Side-chain changes in a minibinder against a Bdellovibrio transglycosylase

The target was a transglycosylase SLT domain-containing protein from an unclassified Bdellovibrio, possibly just one domain of it.

Target sequence: MGPYIDLQNQTWSYNESTSETTKSAEDKKIDAGSDQDHQDNIREAIPLWESKSLNKKSWSEHVYRELPTLGPDLLTAHPTDAKIFCPNYKNLSESERKQFWAFFISSMVKFESNFDPNESYTESFKDNRNKYVVSRGLLQISIESSKAYRCGFTSERELHNPTKNLSCGIKILNHWMKKDQRIASRLGLSWKGGARYWSVLRQSRKTSYQSIVKWSNDLPFCKL

Starting binder, 64 residues: MSDKLTKKEREFIAKMLAEYNDISEAQAKKMSQEEIMFFIDDIAEVNGISRSEALERFRRKARE

The predicted pose of the binder on its target:
């Protein structure tokens, strides 16, 4: 679900049998190799799109590369709700924060598009030009809202490019991290952080929210 | 156009806010116009549109 009110409850996103894919993050096997770049041999948080059937290491490499530039607040902030997702978050190194965010984003992509960059969803609302709003790609971003975050798209087709979509998602997450100092949670009656934009990060979306919380807490570096 | 909501608009927007913000319909119906407009402004900011456009989207939907 994109930034608009989704009255259709994103049934495509959480009605899928997704529990079998949760094991990859929990069962991560640590290779003792110590290469600092990307750390493919010793990563403790493997993004979900790297499953054998999907094999999208290239999406992970893109996210690791873009985070310092597009997501600086994701890497440096101290969100007040961090303990919900990662109890040890305040102690993470920059490398571990990159791994956390790449994993966290991959869990969002699972519930938003099931890793299909061609996914689209027509919202029930029309814009002021009497056209339906369409959420597109891995993170279900709309072309209209992407302008608020300076994602730089010249056509809505570009939202179907997986790495451009992920870059825009990082910018949106960073925007709200900077303002809210929260990963994704409720304050009073309002959603904050990523939950402002993506309903899969809202506590009311039990399947997606509970899965993301559990998988994030099970990351080895997130345990106290 | 006026920011004041008709009774029909308020009832519809209260239902949408209940789903959007995970509050009961009863609680949403108790919201003042000022509280409703707070959420309209929040939605406008998230979507990169003006308050006027966000409000009009709700009003159009309410008239359906």
């Amino acid at each position: 679900m994109g930034p608009y009110i989704d009255l259709q409850n994103q049934t495509w996103s959480y009605n899928e049998s997704t529990s079998e894919t949760t094991k990859s993050a929990e069962d991560k096997k640590i290779d003792a190799g110590s290469d600092q770049d990307h750390q493919d041999n010793i990563r403790e948080a493997i993004p979900l799109w790297e499953s054998k059937s999907l094999n999208k290491k290239s999406w992970s490499e893109h996210v690791y590369r873009e985070l310092p530039t597009l997501g600086p607040d994701l890497l440096t902030a101290h969100p007040t709700d961090a303990k919900i997702f990662c109890p040890n978050y305040k102690n993470l190194s920059e490398s571990e924060r990159k791994q956390f965010w790449a994993f966290f984003i991959s869990s969002m992509v699972k519930f938003e598009s099931n890793f299909d960059p061609n996914e689209s969803y027509t919202e029930s609302f029309k814009d002021n030009r009497n056209k339906y709003v369409v959420s597109r790609g891995l993170l279900q971003i709309s072309i209209e809202s992407s302008k608020a975050y300076r994602c730089g798209f010249t056509s809505e087709r570009e939202l179907h490019n997986p790495t451009k979509n992920l870059s825009c998602g990082i910018k949106i997450l960073n925007h709200w991290m900077k303002k809210d100092q929260r990963i994704a949670s409720r304050l009073g009656l309002s959603w904050k952080g990523g939950a402002r934009y993506w309903s899969v990060l809202r506590q009311s979306r039990k399947t997606s929210y509970q899965s993301i919380v559990k998988w994030s807490n099970d990351l080895p570096f997130c345990k106290l | 156009m006026s920011d004041k909501l008709t009774k029909k608009e308020r009832e519809f927007i209260a239902k949408m806010l209940a789903e959007y913000n995970d509050i009961s319909e009863a609680q949403a119906k108790k919201m003042s116009q000022e509280e409703i407009m707070f959420f309209i402004d929040d939605i406008a900011e998230v979507n990169g549109i003006s308050r006027s456009e966000a409000l009009e989207r709700f009003r159009r939907k309410a008239r359906e």

The site on the target combined an exposed loop around Phe125, helical residues including Trp176, Lys179 and Arg196, and a stretch running from Arg186 through Trp191 to Arg205. The binder met it with helices 1, 3 and 4 and the loop after helix 1.

All structures and changes in binding were computed, not measured. Each mutant was compared with its parent, the best design up to that point.

1. K61R changed a helix 4 lysine that hydrogen-bonded to the backbone of target Ser124 and lay against target Phe125. The mutation was predicted to be unfavorable to binding. Arg61 still touched Phe125 but lost the hydrogen bond, and other polar contacts rearranged. The charge was unchanged, so lysine's smaller tip probably suited this backbone better.

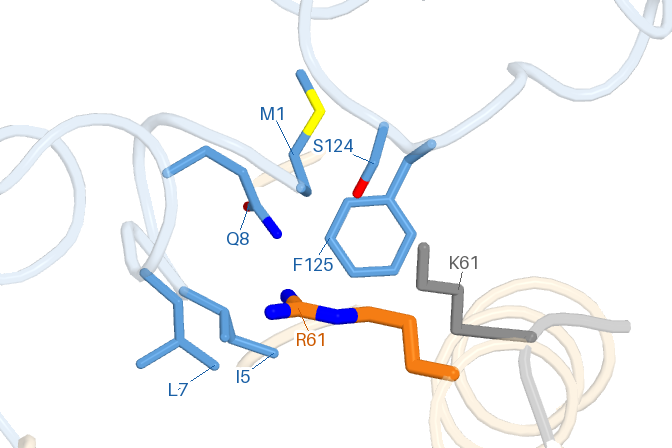
K61R near target Ser124 and Phe125, with the old side chain gray, the new one orange and target residues blue. In every panel, a dashed line is a polar contact in that particular model; the description keeps to bonds found in a majority of the models.

2. E19Q+R60Q altered Glu19 in helix 1, which had no lasting target contact, and Arg60 in helix 4, which hydrogen-bonded to the backbone of target Lys126 and Asp127. In silico, affinity fell sharply, and no reliable binding arrangement emerged. Glutamine may have lacked the reach of Arg60, though the mutations were not separated.

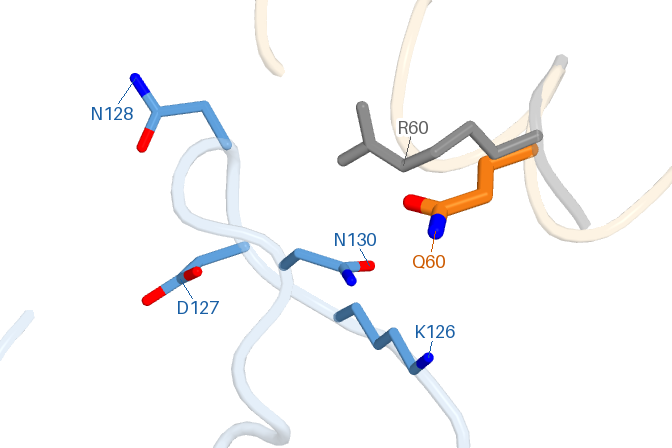
R60Q, overlaid on the parent's pose, near target Lys126, Asp127 and Asn128.

3. E19A+K61R replaced the same noncontacting glutamate and the lysine on target Ser124 and Phe125. The predicted interaction was far weaker than the parent's, and the binder could not be placed with confidence. K61R alone had cost less, hinting that Glu19 mattered indirectly, perhaps through its charge.

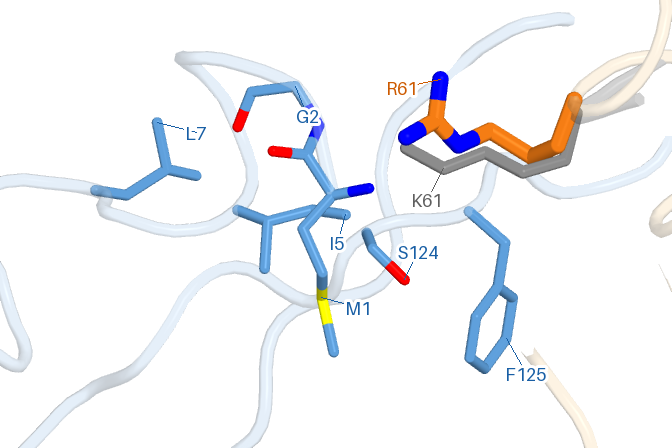
K61R beside target Ser124, Phe125 and Leu7.

4. D22W+I23D changed the binder loop, where Asp22 touched target Trp191 and hydrogen-bonded to Ser204, and Ile23 rested on target Leu189. This mutant was predicted to bind much less strongly, with no dependable pose. A bulky indole replacing a short acid, or a charge facing leucine, could each have been responsible.

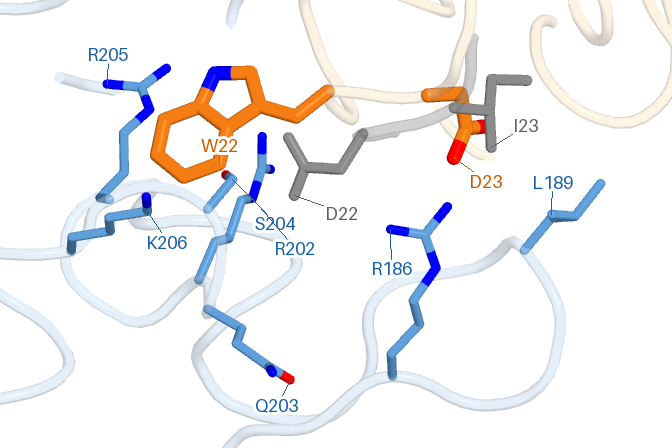
D22W+I23D, overlaid on the parent's pose, near target Leu189, Ser204 and Arg205.

5. F58V+R60K replaced Phe58 in helix 4, which grazed target Phe125, and Arg60, which bound the adjoining target backbone. The pair was computed to be strongly affinity-reducing, and its placement was uncertain. Lysine offered fewer hydrogen-bond donors than arginine, and valine may have left a gap in the binder's packing.

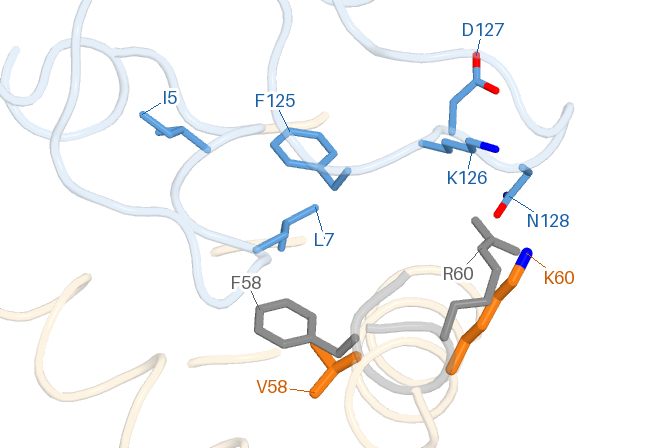
F58V+R60K near target Phe125, Lys126 and Asp127.

6. M16H+N47R altered Met16 in helix 1, which lay against target Phe125, and Asn47 in helix 3, which only brushed target Glu144 and Ser145. The pair appeared favorable to binding in the prediction and became the parent. His16 kept the Phe125 contact, while Arg47 formed salt bridges with target Glu123 and Glu144. A long cation reaching these acids was the likelier source of the gain, although neither mutation was added alone.

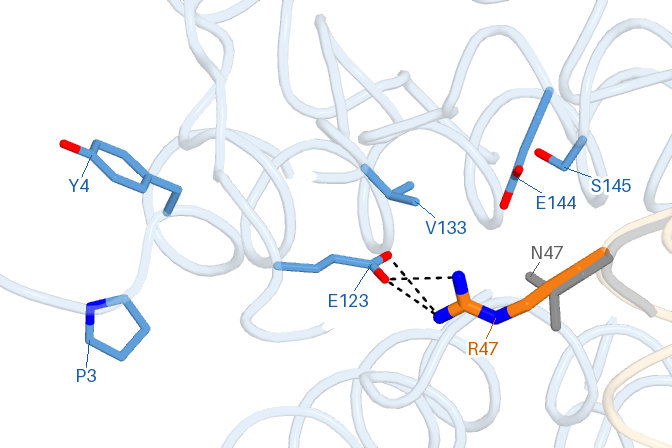
N47R among target Glu123, Glu144 and Ser145.

7. F38A+R57N changed Phe38 in helix 3, marginally touching target Ser190, and Arg57 in helix 4, which now lay against target Asp127 and paired with Glu144. Computed affinity dropped steeply. The binder shifted, Ala38 made no lasting contact, and Asn57 met target Phe125 and the Lys126 backbone. Binder Arg47 also lost its salt bridges. Removing a cation from this acidic patch, or bulk from helix 3, may have unseated the binder.

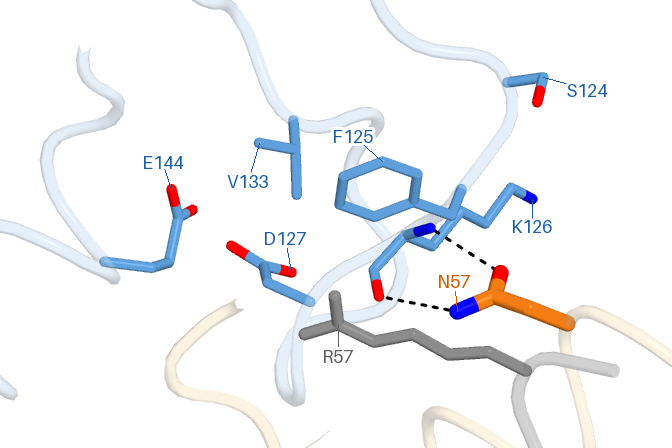
R57N near target Phe125, Lys126, Asp127 and Glu144.

8. F39N+R47K replaced Phe39 in helix 3, which rested on target Leu189, and the arginine bridging target Glu123 and Glu144. The modelled interaction roughly matched the parent's, and the parent was retained. Asn39 hydrogen-bonded to the Leu189 backbone, Lys47 held only Glu123, and binder Glu19 paired with target Arg205. Keeping the positive charge, along with the new polar contacts, may have balanced the losses.

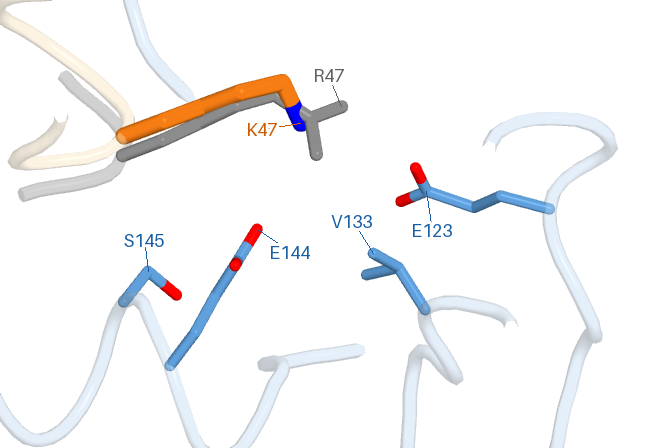
R47K near target Glu123 and Glu144.

9. R47W+R57V exchanged the binder arginines facing target Glu123, Asp127 and Glu144. The mutant was expected to bind far less strongly. Trp47 lay against target Pro3 and Tyr4, Val57 touched target Asn128, and binder His16 and Phe58 left Phe125. Nonpolar contacts apparently could not replace charge pairing.

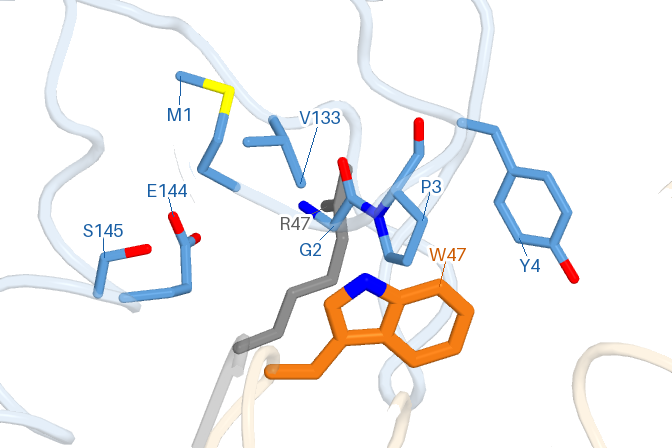
R47W near target Pro3, Tyr4 and Glu144.

10. R47H changed only the arginine paired with target Glu123 and Glu144. It was classed by prediction as affinity-reducing. His47 made glancing contacts, including with Glu144 and Ser145, but no salt bridge. Histidine is shorter and mostly neutral, so this single mutation supported a need for a long cation here.

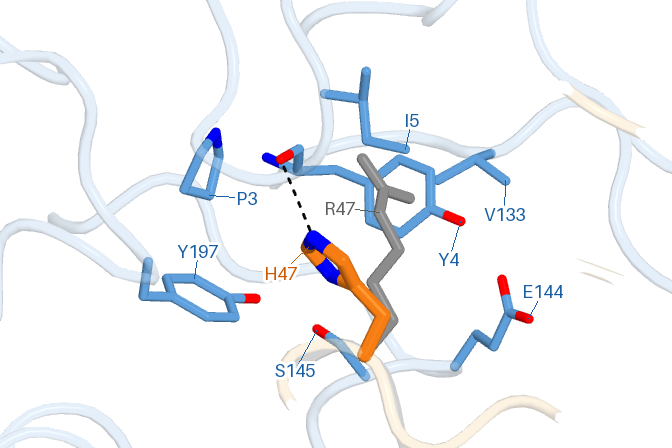
R47H near target Tyr4, Glu144 and Ser145.

11. Y20H+D22G altered Tyr20 in helix 1, whose backbone hydrogen-bonded to target Arg202, and Asp22, then touching target Ser204. The pair seemed inconsequential for predicted binding and was not kept. His20 preserved the backbone bond, and the Gly22 backbone bonded to target Arg186. Main-chain contacts probably made these side chains dispensable.

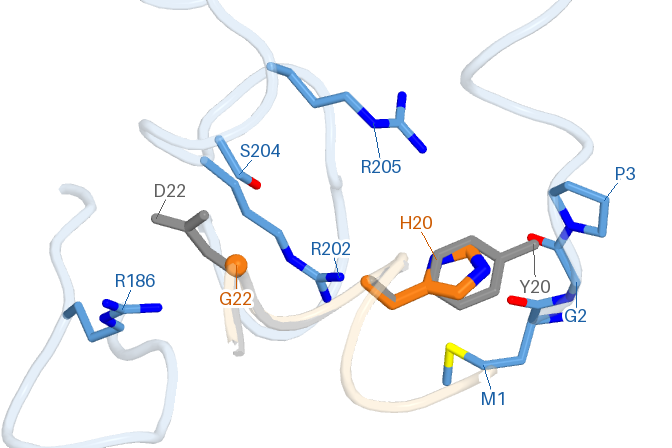
Y20H+D22G near target Arg186, Arg202 and Ser204.

12. N21L replaced a helix 1 asparagine whose backbone hydrogen-bonded to target Arg186. In silico it raised affinity, and this mutant became the parent. Leu21 kept that bond, while binder Tyr20 lost its bond to target Arg202 and settled against Trp191. Leucine's greater helix propensity may have helped, as its own contacts did not explain the gain.

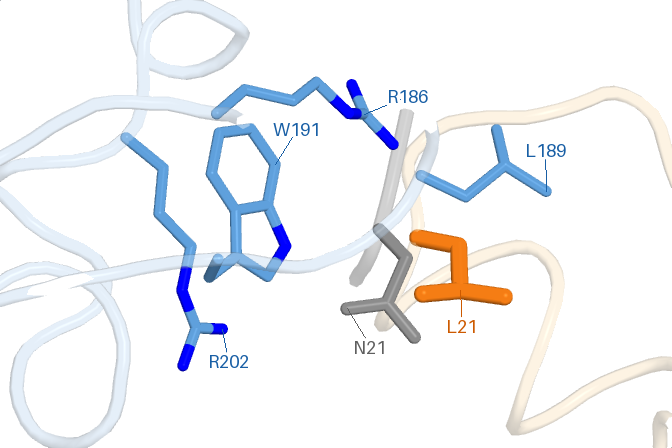
N21L near target Arg186, Leu189 and Trp191.

13. E56Q neutralized a helix 4 glutamate with no persistent target contact. The computed interaction was about as strong as that of the parent, which stayed in place. Gln56 hydrogen-bonded to target Asn128, but such a bond at the rim probably did little more than replace one to water.

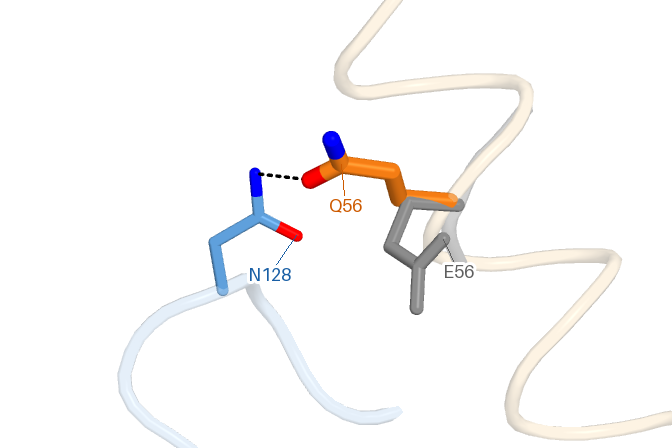
E56Q beside target Asn128.

14. D22L+E53H changed Asp22, against target Ser204, and Glu53 in helix 4, which touched target Asn128 and hydrogen-bonded to its backbone. Predicted binding was much weaker. Leu22 contacted target Trp191 and Ser204, and His53 bonded to Asn128, though no longer to its backbone. Binder Arg47, Arg57 and Arg60 lost contacts with target Glu144, Asp127 and Lys126, respectively. His53 may have disturbed that network, or Leu22 may have been too bulky.

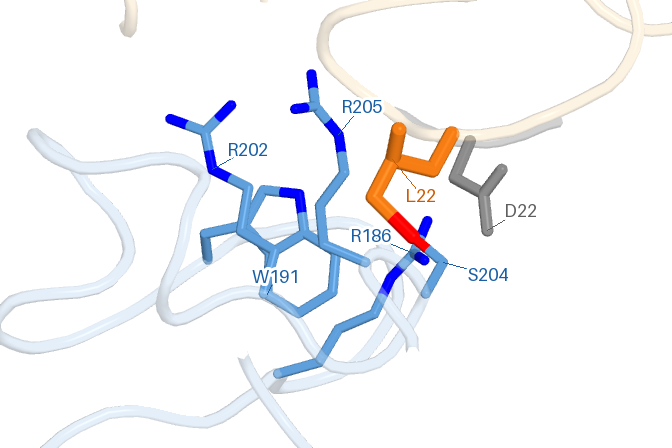
D22L near target Trp191, Ser204 and Arg205.

15. F58Y added a hydroxyl to a binder ring that now lay against target Phe125. The prediction classed it as affinity-neutral, and it was not adopted. Tyr58 packed in the same place, and its hydroxyl found no target partner.

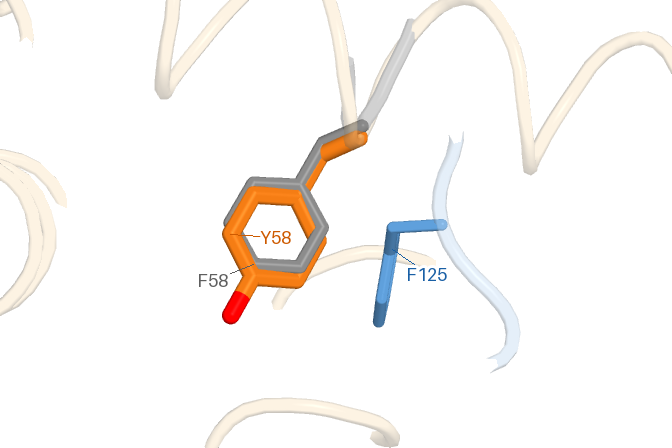
F58Y beside target Phe125.

16. F12V+F58Y changed Phe12 in helix 1 and Phe58, both resting on target Phe125. The pair was predicted to favor binding and was carried forward. Val12 and Tyr58 each maintained that contact. Since F58Y alone had been neutral, the gain probably came from F12V, at least alongside Tyr58. The smaller valine may have eased crowding around the target ring.

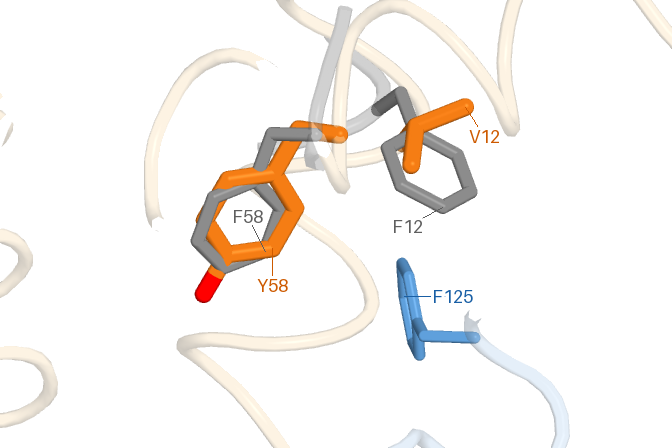
F12V+F58Y around target Phe125.

The best design overall carried F12V+M16H+N21L+N47R+F58Y. It had a confidently modelled interface and was predicted to bind far better than the starting binder.

Final sequence: MSDKLTKKEREVIAKHLAEYLDISEAQAKKMSQEEIMFFIDDIAEVRGISRSEALERYRRKARE

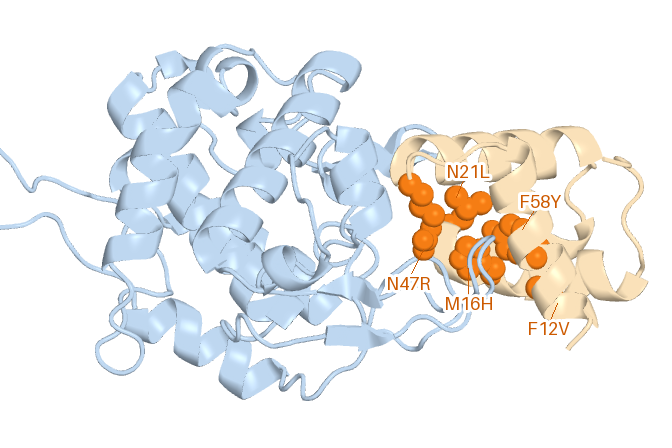
The final complex, with the target pale blue, the binder pale orange and side chains differing from the start as orange spheres.

For this target, the predictions favored long cations at binder positions 47 and 57, facing target Glu123, Glu144 and Asp127, with Arg60 and Lys61 holding the backbone of the Phe125 loop. They favored enclosing target Phe125 with a compact residue at 12, histidine at 16 and an aromatic ring at 58. Leucine was preferred to asparagine at 21, beside Tyr20 on target Trp191. Binder Asp42 and Glu45 paired with target Arg196 and Lys179, and Val46 lay against Arg196 and Tyr197, but these positions were never varied.

The clearest changes to avoid were histidine at 47 and arginine at 61, each predicted to weaken binding on its own. Paired mutations also argued, less directly, against replacing Arg57, Arg60, Glu19 or Glu53, and against bulky hydrophobic side chains at 22.